# A nanobody against a viral JAB domain-containing protein

The starting design is a 122-residue nanobody that sits against its target, a viral JAB domain-containing protein, using all three CDR loops and one face of its framework. Every structure and outcome here is a computed prediction, and none comes from an experiment.

Target: MQDFRRDFEAHARQQFPSEACGVIVDGKYWRCRNIADDPTQDFVLDPRDYAVASFYGKIEAVVHSHPQGGIASAVDHCSCVETKTPWHIWSMPDDTWITIEP

Starting design: EVQLQASGGGFVQPGGSLRLSCAASGATLDTGAVGWFRQAPGKEREFVSAITLGPDTRHYYADSVKGRFTISRDNSKNTVYLQMNSLRAEDTATYYCAWAKILSIFHFTDYWGQGTQVTVSS

This is the structural model for those sequences.
Amino acid sequence: MQDFRRDFEAHARQQFPSEACGVIVDGKYWRCRNIADDPTQDFVLDPRDYAVASFYGKIEAVVHSHPQGGIASAVDHCSCVETKTPWHIWSMPDDTWITIEP
Amino acid sequence: EVQLQASGGGFVQPGGSLRLSCAASGATLDTGAVGWFRQAPGKEREFVSAITLGPDTRHYYADSVKGRFTISRDNSKNTVYLQMNSLRAEDTATYYCAWAKILSIFHFTDYWGQGTQVTVSS
């Protein structure tokens, strides 16, 4: 298990049943707030947390959880392309990780 | 054109205080975050402190400055401040401020000010 996965899983368990999200900065997990109107159904990564994370180093990836499972959504794929970084998604019921590329 | 002006540096004895200012012109500091960084000769630039903009403001500090430095903002003056207390020789550096202005959830534009020198010496 990569170091960021363990730290993210802890965050995601604390936020359950809400989606947790954050970024990878220099190989380490950086927690971000999910500011979606309904964080149990969607995530909107707080752009201020994203900006502060960029002060600490290069943002290498976006990470979020699917508390109800499932594959990467069409929105996940489109946003991944927009960020030009890999996205790592943890499907909590299956305990599986999915990586999508831009 | 957006410009950041960092000021307030100077010479100070150990234990002294300085207040740095990061004033923006050409745009209002309304989204994203403003950060302070420093760079001593021969060293990599390092993060010092940051403040988020807008409501529900959050403050961040590097471990080396916690308890000694305070970041704040004055919206009426479009300015972010770094109050530096209990200064030490190791705080000697050129200090820079930066604004990460949010364009969208995953996109921001960086603006950097010119540096201001802080020298702590007995």
């Amino acid at each position: 298990m990569q170091d960021f996965r363990r730290d993210f899983e802890a965050h995601a368990r604390q936020q359950f049943p809400s989606e947790a999200c954050g970024v990878i900065v220099d190989g380490k997990y950086w927690r971000c707030r999910n500011i979606a109107d309904d964080p149990t159904q969607d995530f909107v990564l707080d752009p201020r947390d994203y900006a502060v994370a960029s002060f600490y180093g290069k943002i290498e990836a976006v990470v979020h959880s699917h508390p109800q499972g499932g594959i990467a959504s069409a929105v996940d794929h489109c946003s991944c392309v927009e960020t030009k970084t890999p996205w790592h998604i943890w499907s909590m019921p299956d305990d599986t990780w999915i990586t999508i590329e831009p | 054109e957006v410009q950041l002006q960092a000021s307030g540096g100077g010479f100070v004895q150990p234990g002294g205080s300085l207040r740095l200012s990061c004033a923006a012109s050409g745009a209002t500091l309304d989204t994203g975050a403003v950060g302070w960084f420093r760079q001593a000769p021969g060293k990599e630039r390092e993060f010092v402190s940051a403040i988020t903009l807008g409501p529900d403001t959050r403050h961040y500090y590097a471990d080396s400055v916690k308890g000694r430095f305070t970041i704040s903002r004055d919206n009426s003056k479009n300015t972010v401040y770094l109050q530096m207390n209990s200064l030490r020789a190791e705080d000697t550096a050129t200090y820079y401020c930066a604004w990460a202005k949010i364009l969208s959830i995953f996109h921001f534009t960086d603006y950097w000010g010119q540096g201001t020198q802080v020298t702590v010496s007995s």

Numbering is sequential along each chain and follows no antibody scheme. Binder residues A33, F37, F47, A50 and A100 gather around target F55, which projects from a helix. CDR2 meets a charged patch, where binder D56 pairs with target R33, and binder R58 with target D46 and D49. In CDR3, F106 lies against target L45, Y50, T83 and W87, while binder F108 covers target Y50, A51 and S54.

Each round mutates the working design, the best binder so far, and is judged against it.

## CDR1 and CDR2 along the target helix

Round 1 changes G to P at position 32 and A to V at position 50. Binder G32 grazes target R48, and binder A50 rests on target F55. Predicted binding after these mutations is far worse than that of the working design. No reliable pose emerges. Proline may distort CDR1, or valine may crowd target F55, but their effects cannot be separated.

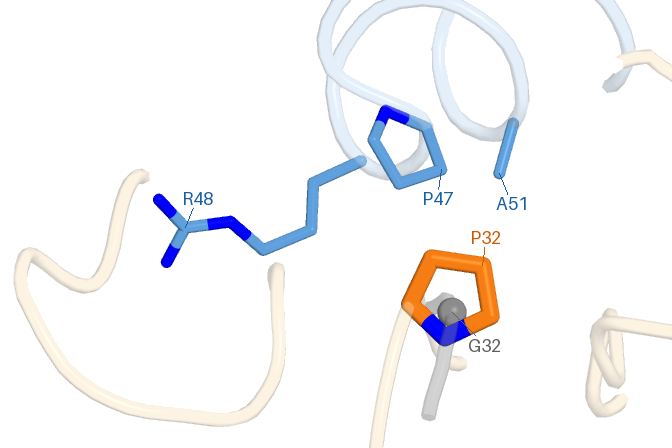
G to P at position 32 near target P47, R48 and A51, with the old side chain in gray, the new one in orange and target residues in blue. Each close-up shows one of several predicted models, with close polar atoms joined by dashes; some don't hold up in repeat predictions, and the text doesn't count them.

Round 2 changes A to I at position 33, where alanine touches target F55. With this mutation, predicted affinity falls sharply. The binder can no longer be placed with confidence, perhaps because a branched side chain takes space that the target's ring needs.

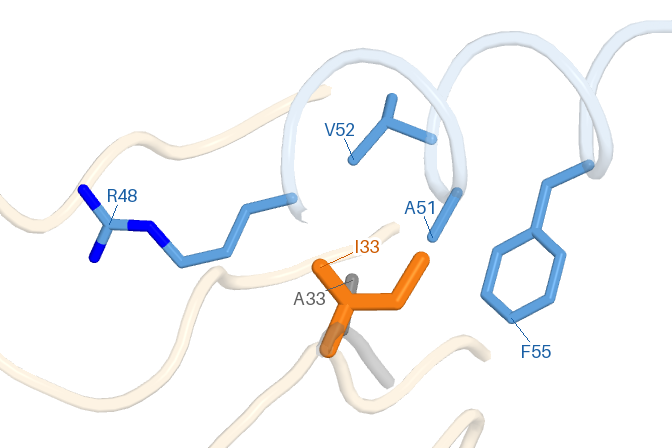
A to I at position 33, with target R48, A51, V52 and F55.

Round 3 changes G to L at position 32, at the edge of target R48. The binder is expected to hold the target far less avidly. The complex has no dependable geometry. Glycine fits tight spaces and allows unusual backbone angles, and either property could matter here.

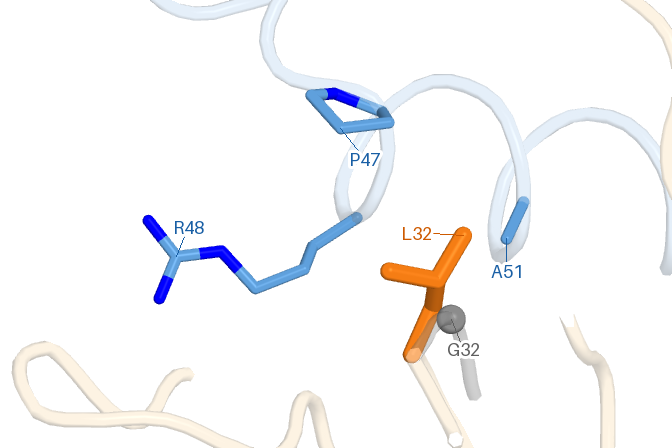
G to L at position 32, with target P47, R48 and A51.

Round 4 changes V to P at position 34 and P to T at position 55. The valine just reaches target F55, and the original proline makes a backbone hydrogen bond to target R48. Computed binding is much poorer than that of the working design. With no trustworthy pose, the cause is uncertain: adding proline may disturb the strand leaving CDR1, while removing one may loosen CDR2.

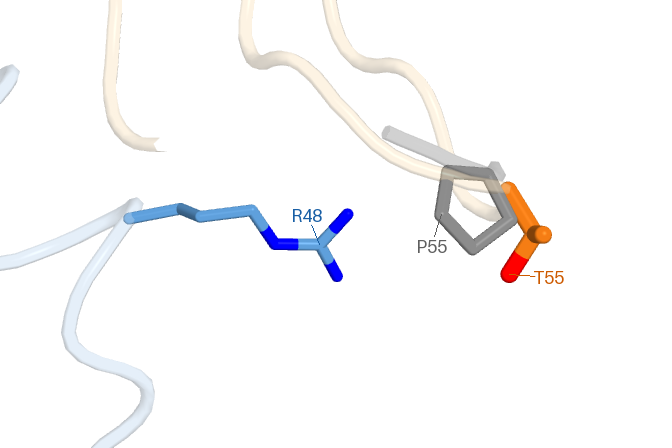
P to T at position 55, with target R48.

Round 5 changes R to T at position 58. The arginine forms salt bridges with target D46 and D49, although it lies against target R33 and near target R48, both also positive. On this substitution, affinity is predicted to decrease. Binder T58 hydrogen-bonds to target R33, and binder D56 adds a backbone hydrogen bond to the same residue. The lost salt bridges seem to outweigh both the new bonds and any relief from repulsion.

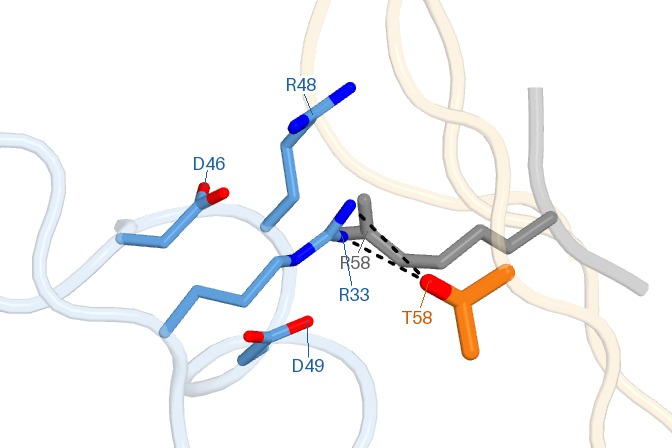
R to T at position 58, with target R33, D46, R48 and D49.

## The CDR3 aromatics and the small residues of CDR1 and CDR2

Round 6 changes F to I at position 106 and F to D at position 108. The first ring contacts target L45, Y50, T83 and W87, and the second target Y50, A51 and S54. The modelled binder holds the target less avidly. Binder I106 reaches only target E82 and T83, and binder D108 has no lasting partner. Elsewhere, binder A100 and I102 gain contacts on the helix, while binder L53 and I105 lose theirs. Reduced aromatic burial is a likely cause, though neither mutation can be blamed alone.

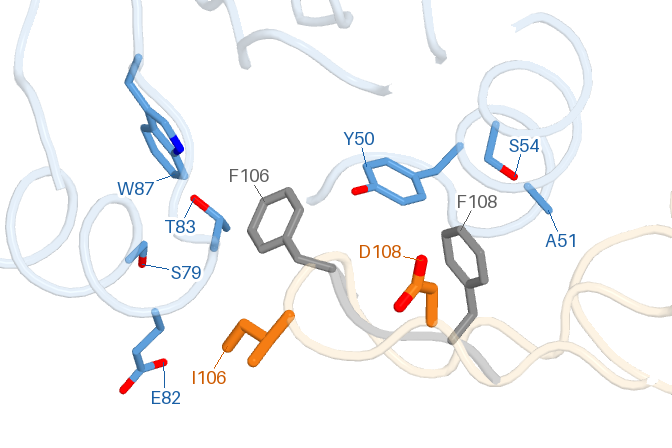
F to I at position 106 and F to D at position 108, with target Y50, A51, S54, E82, T83 and W87.

Round 7 changes G to H at position 35, where glycine skims target F55. Binding afterward is predicted to be far weaker than that of the working design. No convincing pose is found, which suggests that there is no room for a histidine ring.

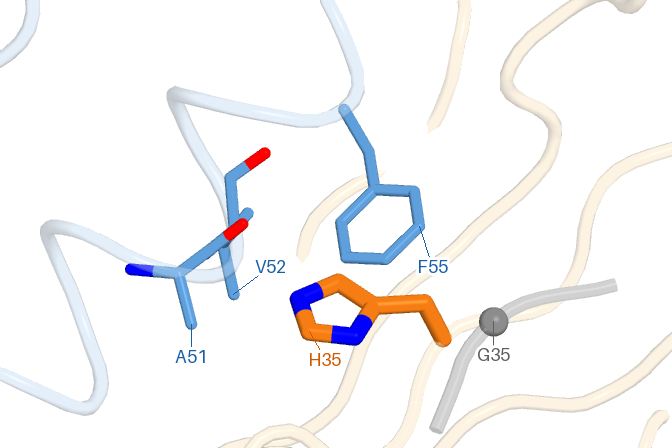
G to H at position 35, with target A51, V52 and F55.

Round 8 changes F to Q at position 106, removing the ring from the pocket of target L45, Y50, T83 and W87. Affinity is expected to drop. Glutamine touches only target E82. Binder A100 gains target A51, but binder I105 loses target V44 and binder F108 loses target S54. A flexible polar amide appears to be a poor substitute in this largely hydrophobic site.

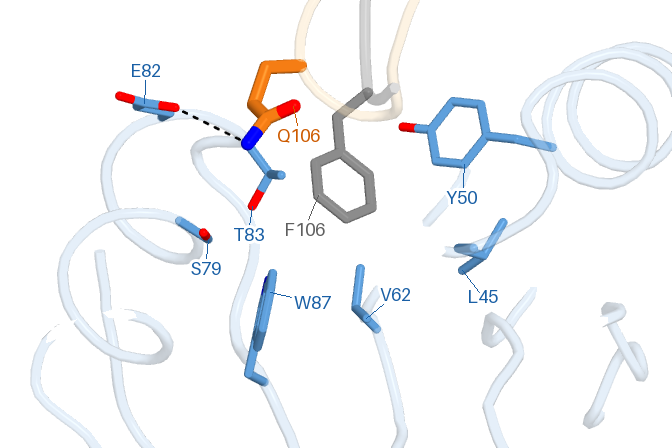
F to Q at position 106, with target L45, Y50, E82, T83 and W87.

Round 9 changes G to M at position 32, again replacing the glycine that grazes target R48. With methionine, the binder is predicted to bind much less avidly. Its placement is unresolved. Since a flexible side chain fares like leucine, the position probably needs glycine's small size or backbone freedom.

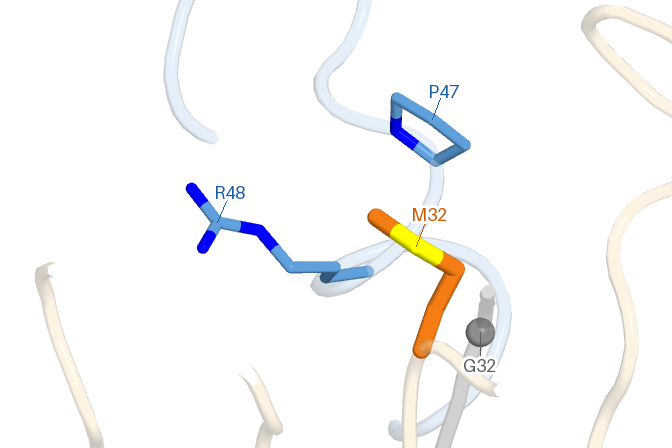
G to M at position 32, with target P47 and R48.

Round 10 changes F to I at position 106 and H to Q at position 107. The phenylalanine occupies the pocket by target Y50 and W87, and the histidine leans on target E82. Modelled binding is far worse than that of the working design. There is no reliable pose to inspect. Loss of the pocket ring plausibly contributes, but the share of each mutation is unknown.

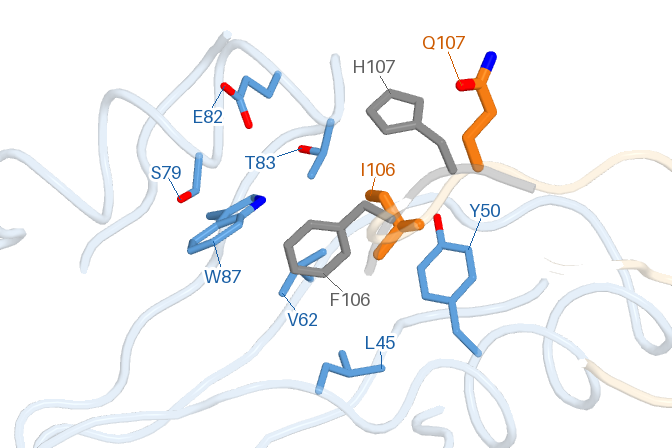
F to I at position 106 and H to Q at position 107, with target L45, Y50, E82, T83 and W87.

Round 11 changes A to M at position 50, where alanine meets target F55. Predicted affinity stays about the same, and the mutation is not kept. Methionine touches target V52 as well as F55. Binder F47, Y60 and F108 gain contacts, but binder A33 loses target F55 and binder F108 loses target Y50. The site seems to absorb the longer chain by trading contacts.

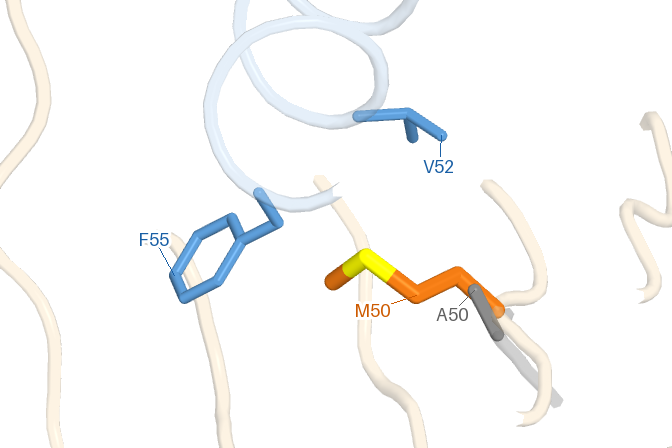
A to M at position 50, with target V52 and F55.

Round 12 changes G to A at position 35, where the glycine only brushes target F55. With this mutation, the binder is expected to bind less avidly. The new methyl group presses on that ring, which loses contact with binder A33 and A50, although binder Y60 gains a hydrogen bond to target D49. Together with round 7, this suggests that even a small side chain displaces target F55 from its seat.

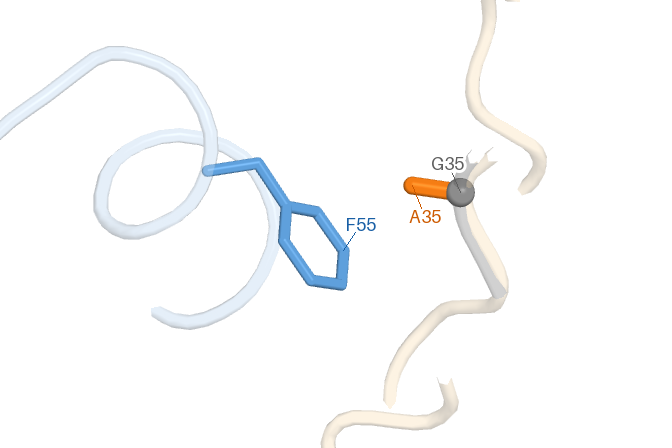
G to A at position 35, with target F55.

## The interface rim and the pocket by target W87

Round 13, still built on the starting sequence, changes T to D at position 31 and I to P at position 105. The threonine has no stable target contact, and the isoleucine rests on target V44. Predicted binding is better than that of the working design, and both mutations are carried forward. Binder D31 just reaches target R48, and binder P105 skims target P47 and Y50. Binder Y60 gains a hydrogen bond to target D49, while binder L53 loses its backbone bond to target R48. These contacts explain little. Charge attraction or a stiffer CDR3 may help, but neither mutation is tested alone.

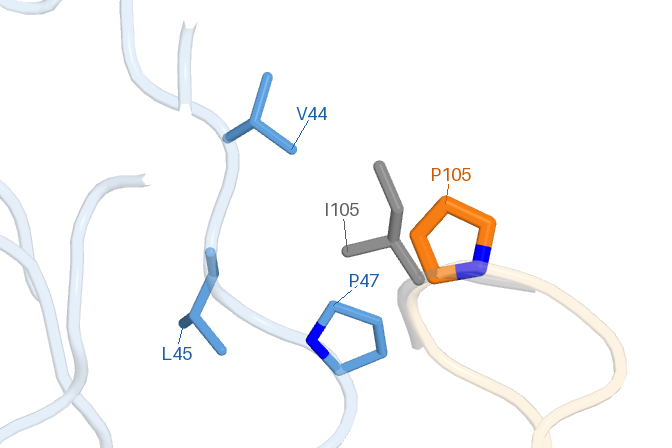
I to P at position 105, with target V44, L45 and P47.

Round 14 changes F to W at position 106, where the ring now contacts target Y50, T83 and W87. Affinity is predicted to increase, and tryptophan joins the working design. It keeps those partners and adds target L45, V62, S79 and E82, although the bond from binder Y60 to target D49 disappears. The larger indole probably fills the pocket more completely.

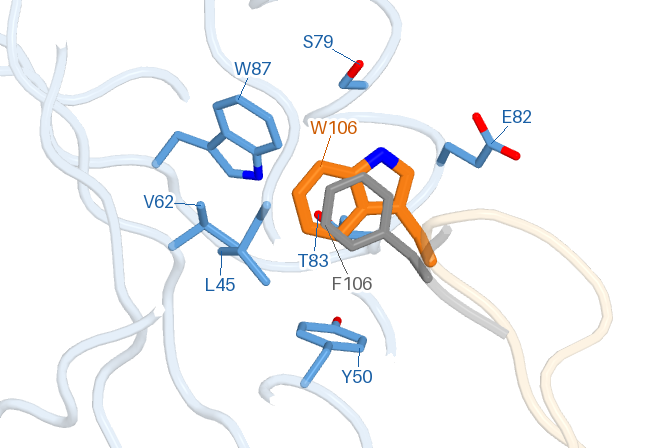
F to W at position 106, with target L45, Y50, V62, S79, E82, T83 and W87.

Round 15 changes H to N at position 107, where histidine lies against target E82. The modelled binder holds the target much as before, so histidine stays. Asparagine hydrogen-bonds to target E82, and binder A50 picks up target V52. A polar bond and a packing contact appear to be of similar value here.

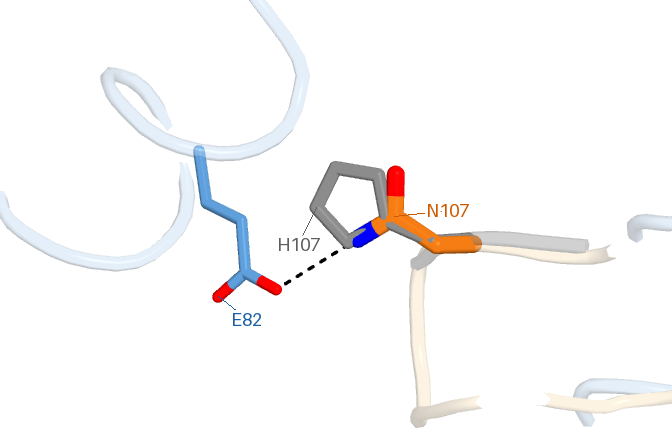
H to N at position 107, with target E82.

Round 16 changes L to Y at position 53 and S to N at position 104. In the working design, the leucine again has its backbone hydrogen bond to target R48, and the serine lightly touches target E82. Computed binding is on par with that of the working design, and neither mutation is kept. Binder Y53 only grazes target R48, and binder N104 has no steady partner. Compensation may come from binder D31 settling against target R48 and binder Y60 bonding to target D49.

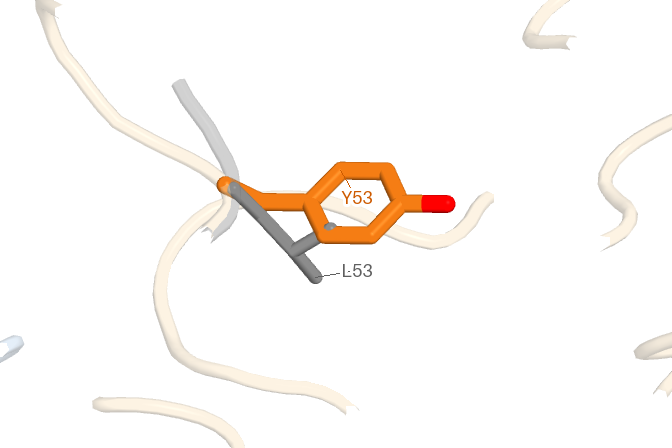
L to Y at position 53, with no target residue near enough to be drawn.

Round 17 changes W to I at position 106, where the indole spans the pocket from target L45 and V62 to T83 and W87. Predicted affinity falls steeply, so tryptophan stays. Isoleucine touches only target E82 and T83, and binder H107 loses target E82. As in round 6, a short branched chain seems unable to fill the pocket, despite being hydrophobic.

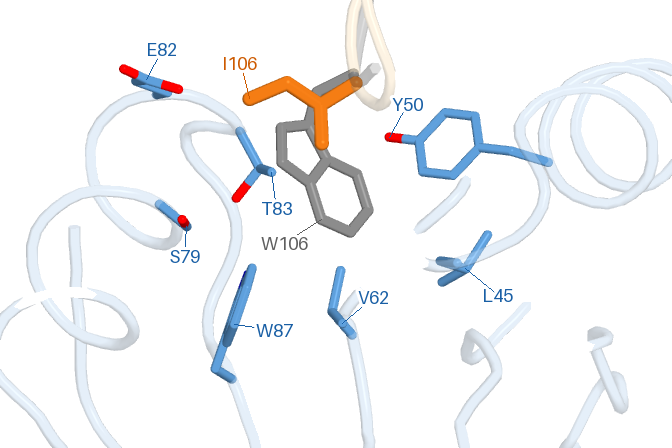
W to I at position 106, with target L45, Y50, V62, S79, E82, T83 and W87.

Round 18 changes D to L at position 110, where aspartate makes no lasting target contact. With leucine, the binder is expected to bind more avidly, and the mutation is kept. Binder L110 lies against target F55, and binder A50 gains target V52. Replacing a charge with a nonpolar side chain probably extends the hydrophobic enclosure around the target's ring.

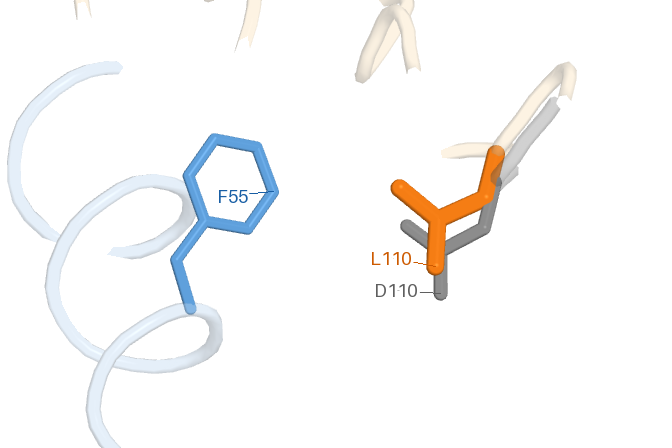
D to L at position 110, with target F55.

## The whole interface

The best design carries T to D at position 31, I to P at position 105, F to W at position 106 and D to L at position 110. Its predicted binding is far better than that of the starting design. The interface is modelled with confidence, and binder D31 now forms a salt bridge with target R48.

Final design: EVQLQASGGGFVQPGGSLRLSCAASGATLDDGAVGWFRQAPGKEREFVSAITLGPDTRHYYADSVKGRFTISRDNSKNTVYLQMNSLRAEDTATYYCAWAKILSPWHFTLYWGQGTQVTVSS

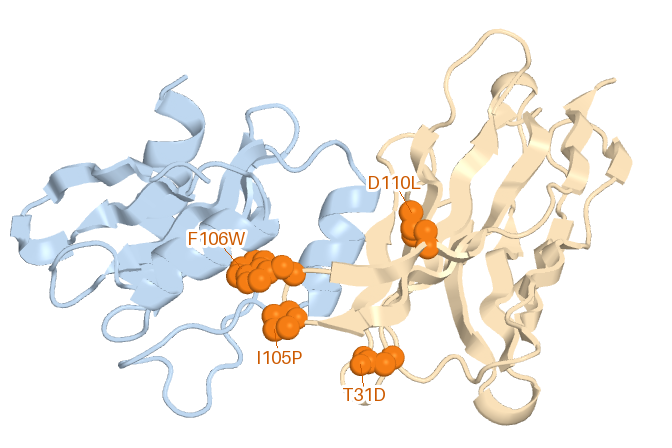
The final complex, with the target in pale blue, the binder in pale orange and the side chains that differ from the start as orange spheres.

The predictions favor a binder that serves two hydrophobic sites. One is target F55, enclosed by aromatic binder F37 and F47, small A33, A50 and A100, and nonpolar L110. The other is the pocket by target Y50 and W87, which prefers a large aromatic at binder position 106, with tryptophan the best of those tried. Binder F108 covers the helix between them.

At the charged patch, the predictions favor arginine at binder position 58, facing target D46 and D49. Acidic binder D31 and D56 complement target R48 and R33, although D31 is tested only together with P105, and D56 is never varied. Methionine at binder position 50, asparagine at 107, and the pair of Y53 and N104 are tolerated without predicted gain.

The predictions argue against adding bulk at binder G32, A33 or G35, putting isoleucine or glutamine at position 106, or giving up the salt bridges of binder R58. In these models, the target wants its pocket filled by a large ring and room left for its own.